Q: The target is the B chain of Escherichia coli heat-labile enterotoxin IIA: QVYAGVSEHFRNICNQTTADIVAGVQLKKYIADVNTNTRGIYVVSNTGGVWYIPGGRDYPDNFLSGEIRKTAMAAILSDTKVNLCAKTSSSPNHIWAMELDRES

The starting antibody Fv, numbered sequentially along each chain, is: VH: QVQLVQSGAEVKKPGASVKVSCKASGYTDIYQRIHWVRQAPGQGLEWIGYILPDDGATYYNQKFKNRVTMTRDTSTSTAYMELSRLRSEDTAVYYCARNEFIDDENQELNVIWGQGTTLTVSS VL: DIQMTQSPSSLSASVGDRVTITCKASQSIFIYIFNELNWYQQKPGKAPKLLIYAASTLQSGVPSRFSGSGSGTDFTLTISPVQAEDFATYYCQQDLTFPLTFGAGTKLELK

Structure prediction before any mutation:
Amino acid sequence: QVYAGVSEHFRNICNQTTADIVAGVQLKKYIADVNTNTRGIYVVSNTGGVWYIPGGRDYPDNFLSGEIRKTAMAAILSDTKVNLCAKTSSSPNHIWAMELDRES
Amino acid sequence: QVQLVQSGAEVKKPGASVKVSCKASGYTDIYQRIHWVRQAPGQGLEWIGYILPDDGATYYNQKFKNRVTMTRDTSTSTAYMELSRLRSEDTAVYYCARNEFIDDENQELNVIWGQGTTLTVSS
Amino acid sequence: DIQMTQSPSSLSASVGDRVTITCKASQSIFIYIFNELNWYQQKPGKAPKLLIYAASTLQSGVPSRFSGSGSGTDFTLTISPVQAEDFATYYCQQDLTFPLTFGAGTKLELK
């Protein structure tokens, strides 16, 4: 658990929303799914937690959500932890913001 | 599991202040907000605001902004809500509440409530 | 601010009945692919208890006789069949934007 790994700016933007910070997540898998009932981009952590990255045809800021997907991919490929601004949902929880945490 | 234990009932006169405490027992995530909600006798629930234990950041319902102060003591895992210039309309039960720890593994929402602190404001 | 309007304010029912409580938000609380609407149960002298979040997702340990539905501005809590322990007050609450806001409550009473 890494208290010092969440930047002030990231805390500030997440705290303006009703989403919650989840610090120090190690992402391992990236799933891109176009099936009608399950379509979306998902990431899976080292503990097996599944997270949804909003986007696609029904998401009004899909360009910006694309940057979250790029950040997740970079974190997976570099084996680097991320901090999440995550909103509880029916399943799985949604990532509204992501901070790449290159913690030494 | 996390429990929130609040300070005891208070009786105050109009114009006074009250400070209610909310102590978290068990595991505590400093990134989860502590919310304060009140309920006047026979009335519904009213959100007062939150404090974030991490850096002490607060957000107050505008109705209370000039009279409420929220603080925390991270060493004791305790949040405080102080309400000043009390009026008879402030007579209510005051609750603290927080989301259950949301982490990579436990993604299901639950909300943990304190037992409530009764405030009576009367002359 | 988003105002939450509940109806009815009170309701009488017998054990075994189907009960429906409605909640209307002053503006849509649908965001992306889900709705930011919680339902709470409160018994006298007790803190509220979360029953449903995200409009339709049942909290663990809550009996399946509770269900939530609706989208956008119009939401419904259904209890079927009503049990003796369900006589309580129910509140909807939007969780989309601060300030968090609650409906005025619906008291479910034994007929």

Where do they meet?

A: The heavy chain covers target Arg11, Asp20 and Trp51, while the light chain reaches target Thr18, Lys87, His94 and Trp96. All structures and binding effects here are computed predictions, not measurements.

Q: What does light-chain p.Tyr32Val do?

A: The tyrosine hydrogen-bonds to target Tyr59 and rests against it and Trp96. Predicted binding is about the same, so the start remains the working design. Valine meets target Tyr52, Tyr59 and His94, which may offset the lost bond.

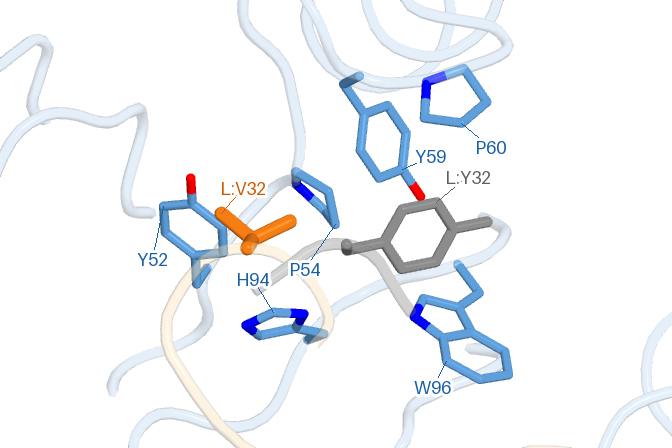
Light-chain p.Tyr32Val near target Tyr59 and Trp96, with the old side chain gray, the new one orange and target residues blue. Here and below, any dashes link polar atoms that lie close in one sampled model; only those that persist from model to model count as bonds in the text.

Q: And heavy-chain p.Gln32Lys, where glutamine lies against target Asp20?

A: Predicted affinity holds level, and glutamine stays. Lysine keeps that contact and bonds to the target Ile21 backbone, but hydrogen bonds lost elsewhere may cancel the gain.

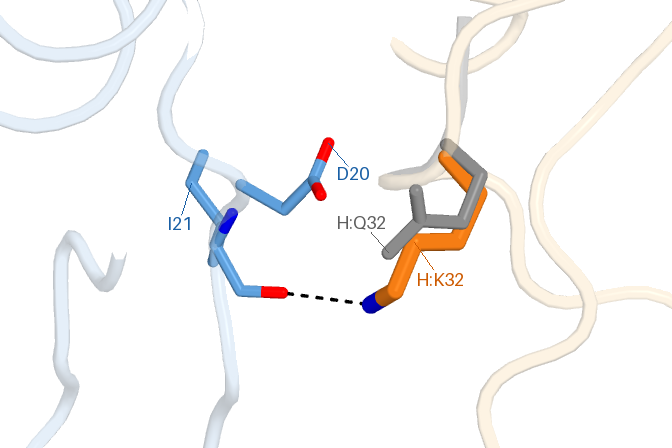
Heavy-chain p.Gln32Lys beside target Asp20 and Ile21.

Q: Heavy-chain Leu109 touches target Thr88. What about p.Leu109Gln?

A: Predicted binding is probably weaker, so it is set aside. Glutamine sits against target Ser89 instead. A salt bridge to target Arg11 also disappears elsewhere, so the cause may not be local.

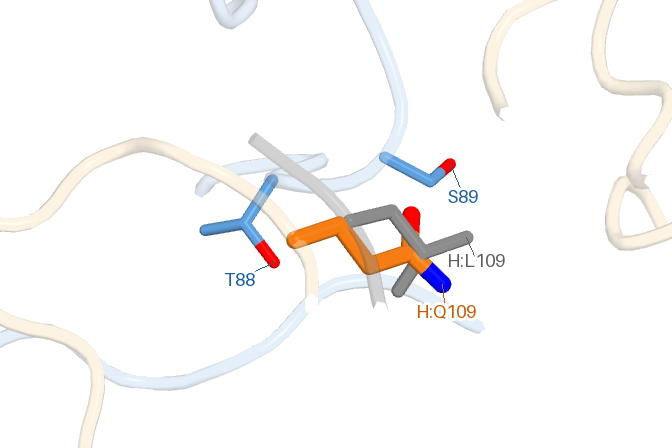
Heavy-chain p.Leu109Gln beside target Thr88 and Ser89.

Q: What happens with heavy-chain p.Glu105Pro?

A: The glutamate, in CDR-H3, only grazes target Thr47. The mutation is predicted to stabilize the complex and enters the working design. Proline rests on target Gly48, and heavy-chain Phe101 gains contacts with target Val22, Trp51 and Thr88. Heavy-chain Asp104 gives up its hydrogen bonds to target Ser45, Thr47 and Trp51, which its neighbor Asp103 takes over. Proline restricts the backbone, so it plausibly favors a loop shape that fits better.

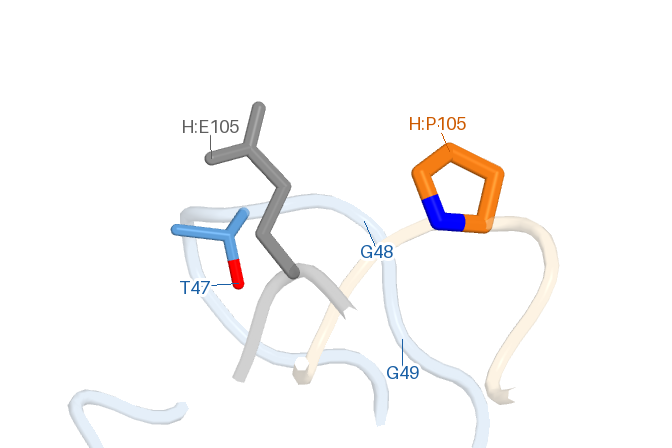
Heavy-chain p.Glu105Pro near target Thr47, Gly48 and Gly49, with the old binder overlaid on the new pose.

Q: How does light-chain p.Phe34Asn fare?

A: The ring now contacts target Tyr52, Ser90, Ser91, Pro92 and His94. Expected affinity hardly moves, and phenylalanine is retained. Asparagine hydrogen-bonds to target Ser90, while light-chain Ile33 picks up target Pro92 and His94, perhaps covering for the ring.

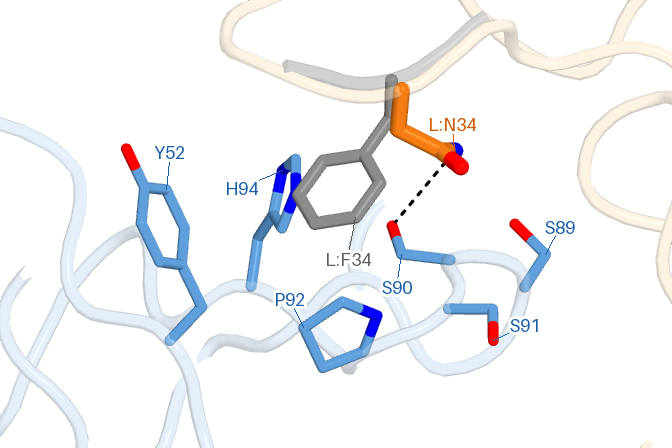
Light-chain p.Phe34Asn near target Ser90, Pro92 and His94.

Q: And light-chain p.Tyr32Met?

A: In the working design, this tyrosine lies against target Pro54, His94 and Trp96. Predicted affinity falls, and the variant is dropped. Methionine keeps target Pro54 and Trp96 but misses His94, and light-chain Phe34 loses several contacts. Since valine is tolerated in the starting design, the trouble may be disturbed packing nearby more than the missing ring.

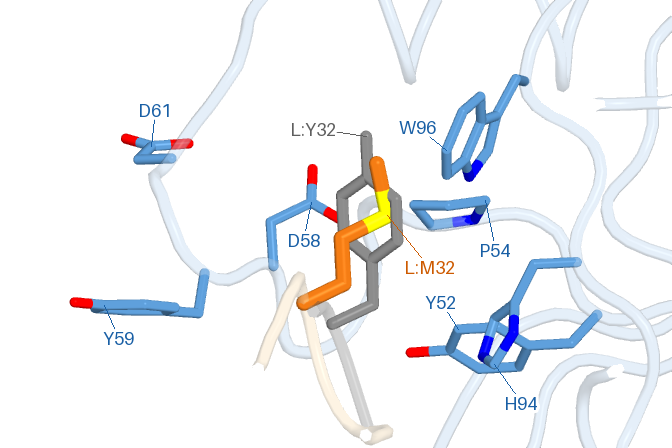
Light-chain p.Tyr32Met near target Pro54, His94 and Trp96.

Q: What about heavy-chain p.Tyr31Val, p.Asp103Tyr and p.Gln107Asn together?

A: Heavy-chain Tyr31 covers target Val6, Ile21 and Ala23. Heavy-chain Asp103 bonds to target Ser45, Thr47 and Trp51, and heavy-chain Gln107 to target Asn93 and the Val50 backbone. This variant is predicted to destabilize the complex greatly and is discarded.

Valine touches target Tyr3 and Ile21. The new tyrosine leans on target Val22 and Trp51 without the aspartate's side-chain hydrogen bonds, and the shorter asparagine keeps the bond to target Val50 but loses Asn93. Lost polar bonds and reduced nonpolar cover could both matter, though no single mutation can be blamed.

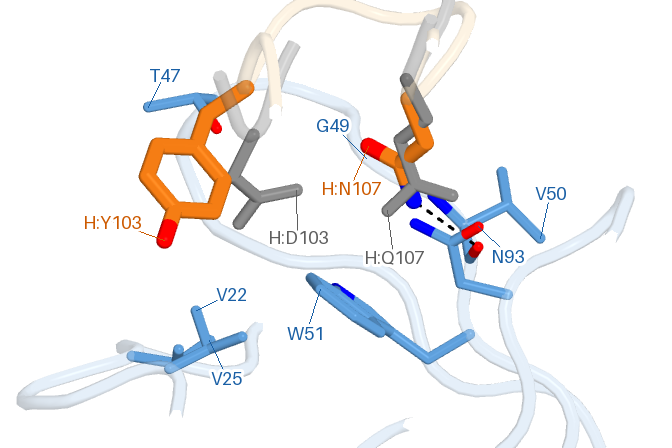
Heavy-chain p.Asp103Tyr and p.Gln107Asn near target Thr47, Val50, Trp51 and Asn93.

Q: What does light-chain p.Phe34Trp do?

A: Phenylalanine spans target Tyr52, Ser90 to Pro92, and His94. Predicted binding is essentially unchanged, so the working design stands. Tryptophan keeps those partners, adds target Pro54 and bonds to the Pro92 backbone. Losses elsewhere may balance these additions.

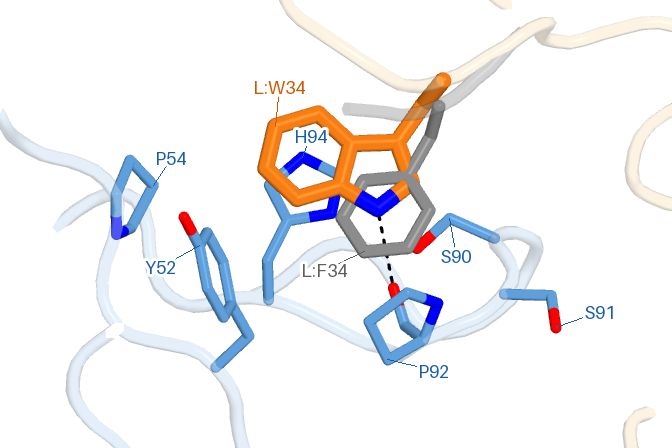
Light-chain p.Phe34Trp among target Tyr52, Pro54, Pro92 and His94.

Q: And heavy-chain p.Gln32Arg and p.Asp104Gly with light-chain p.Ile33Gly?

A: The glutamine now just brushes target Asp20 and Ile21, the aspartate skims target Thr47 to Gly49, and the isoleucine contacts target Tyr52. The combination is expected to enhance affinity, and all three are carried forward. Arginine hydrogen-bonds to the target Ile21 backbone, while both glycines make little contact. That bond or freer loops may help, but the effects cannot be separated, and lysine makes the same bond in the starting design without benefit.

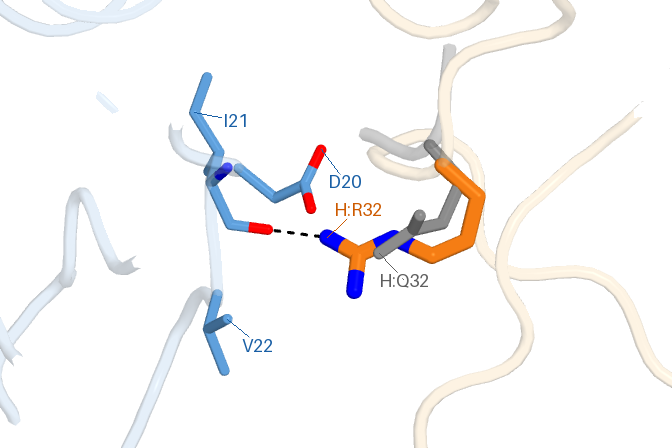
Heavy-chain p.Gln32Arg beside target Asp20, Ile21 and Val22.

Q: Heavy-chain Leu109 now rests on target Ser89. What comes of p.Leu109Tyr?

A: Predicted affinity is similar, and leucine stays. Tyrosine reaches both target Thr88 and Ser89, but heavy-chain Phe101 loses target Val22, possibly an even trade.

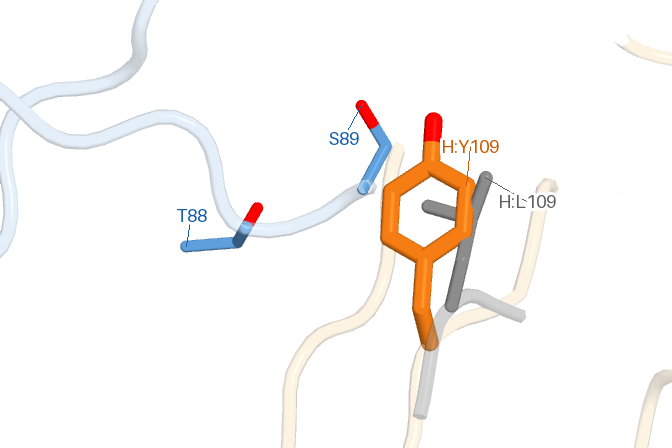
Heavy-chain p.Leu109Tyr beside target Thr88 and Ser89.

Q: What about heavy-chain p.Tyr31Phe, at the ring covering target Val6, Ile21 and Ala23?

A: The complex is predicted to be about as stable, and the mutation is not kept. Phenylalanine holds all three contacts and adds target Tyr3, suggesting that this nonpolar patch has little need of the hydroxyl.

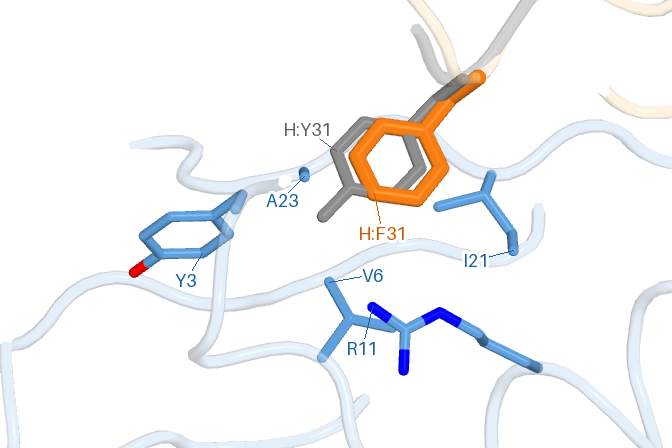
Heavy-chain p.Tyr31Phe near target Tyr3, Val6, Ile21 and Ala23.

Q: How does heavy-chain p.Asp103Glu fare with light-chain p.Phe34His and p.Glu36Asp?

A: The aspartate bonds to target Ser45, Thr47 and Trp51, and the phenylalanine touches target Tyr52, Ser91, Pro92 and His94. The glutamate forms a salt bridge with target Lys87 and bonds to Ser89 and Ser90. Predicted binding scarcely changes, and none is adopted. Heavy-chain Glu103 keeps the three bonding partners, light-chain His34 bonds to target His94, and light-chain Asp36 keeps the salt bridge. Conserving both acids probably preserves the main interactions.

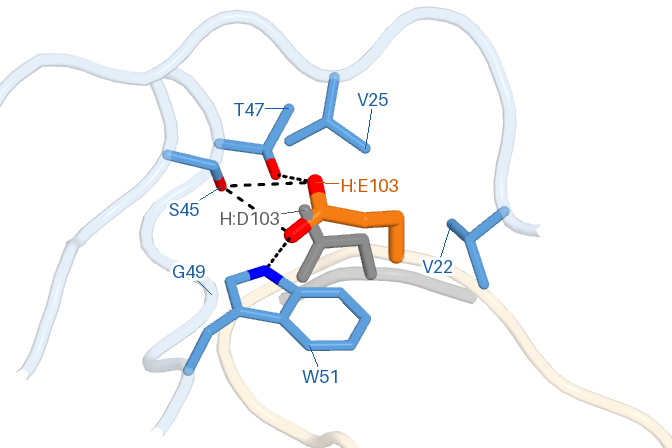
Heavy-chain p.Asp103Glu near target Ser45, Thr47 and Trp51.

Q: And heavy-chain p.Gly104Ser, where glycine hardly meets target Thr47 to Gly49?

A: No real change in affinity is expected, so glycine remains. Serine makes equally little contact, which likely explains the tolerance.

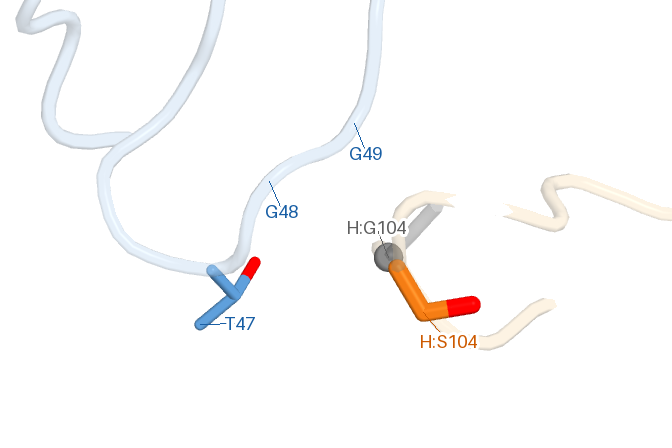
Heavy-chain p.Gly104Ser beside target Thr47, Gly48 and Gly49.

Q: What does light-chain p.Phe98Asn do?

A: This CDR-L3 ring lies across target Gln16, Thr17 and Thr18. The mutation is expected to reduce affinity and is left out. Asparagine scarcely reaches that stretch, and both heavy-chain salt bridges to target Arg11 disappear. The ring's broad surface may help seat the antibody here.

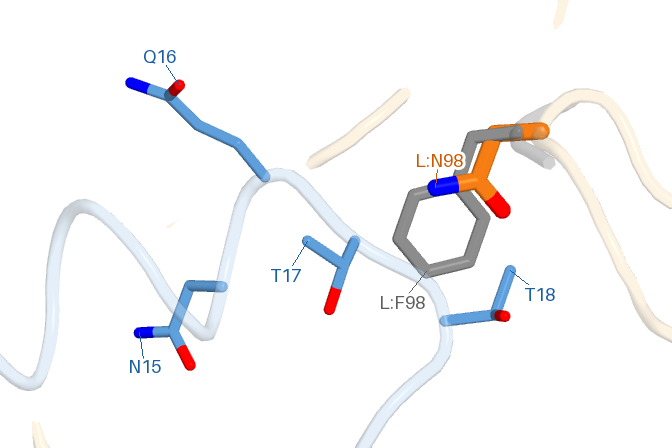
Light-chain p.Phe98Asn near target Gln16, Thr17 and Thr18.

Q: Heavy-chain Asp54 forms a salt bridge with target Arg11. What about p.Asp54Val?

A: Predicted affinity rises slightly, and valine joins the working design. It makes only glancing contact with target Arg11, while heavy-chain Asp55 keeps its own salt bridge and now presses against that arginine. One acid may suffice, though the contacts do not clearly explain the gain.

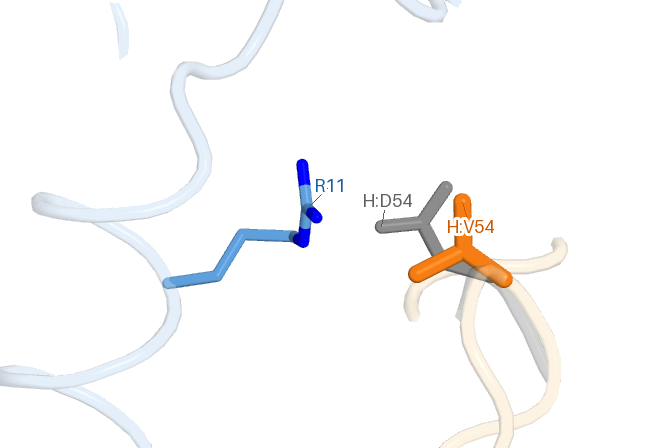
Heavy-chain p.Asp54Val beside target Arg11.

Q: Which design comes out best overall?

A: It carries heavy-chain p.Gln32Arg, p.Asp54Val, p.Asp104Gly and p.Glu105Pro, plus light-chain p.Ile33Gly. Its predicted binding is far stronger than the start's, and its interface is modelled with confidence. The sequence is: VH: QVQLVQSGAEVKKPGASVKVSCKASGYTDIYRRIHWVRQAPGQGLEWIGYILPVDGATYYNQKFKNRVTMTRDTSTSTAYMELSRLRSEDTAVYYCARNEFIDGPNQELNVIWGQGTTLTVSS VL: DIQMTQSPSSLSASVGDRVTITCKASQSIFIYGFNELNWYQQKPGKAPKLLIYAASTLQSGVPSRFSGSGSGTDFTLTISPVQAEDFATYYCQQDLTFPLTFGAGTKLELK

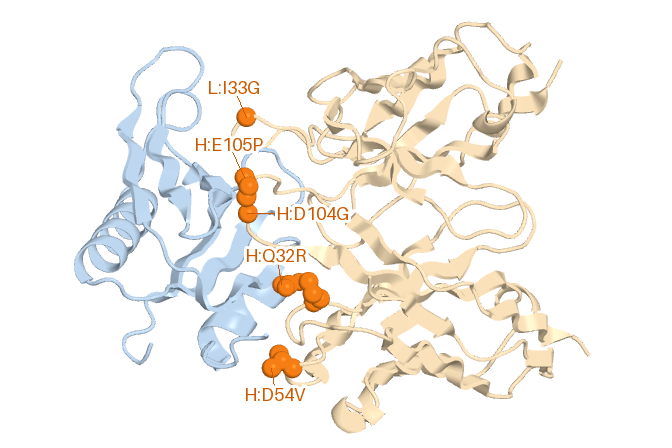
The whole final complex, with the target pale blue, the binder pale orange and side chains that differ from the start as orange spheres.

Q: What does this target want from a binder?

A: The predictions favor proline at heavy-chain 105, with heavy-chain Phe101 against target Trp51 and an acid at heavy-chain 103 bonding to target Ser45, Thr47 and Trp51. They also favor a ring at light-chain 98 over target Gln16 to Thr18, and accept either tyrosine or phenylalanine at heavy-chain 31. Heavy-chain Arg32 and the two glycines are supported only as a set.

Complementary charges also hold the modelled interface: heavy-chain Arg33 meets target Asp20, heavy-chain Asp55 meets target Arg11, and light-chain Glu36 and Asp95 meet target Lys87, although no variant removes those charges.

Light-chain 34 tolerates varied side chains, and larger rings there or at heavy-chain 109 bring no predicted gain. The predictions argue against asparagine at light-chain 98, methionine at light-chain 32, probably glutamine at heavy-chain 109, and above all shrinking heavy-chain 31 and 107 while replacing the acid at 103 with tyrosine.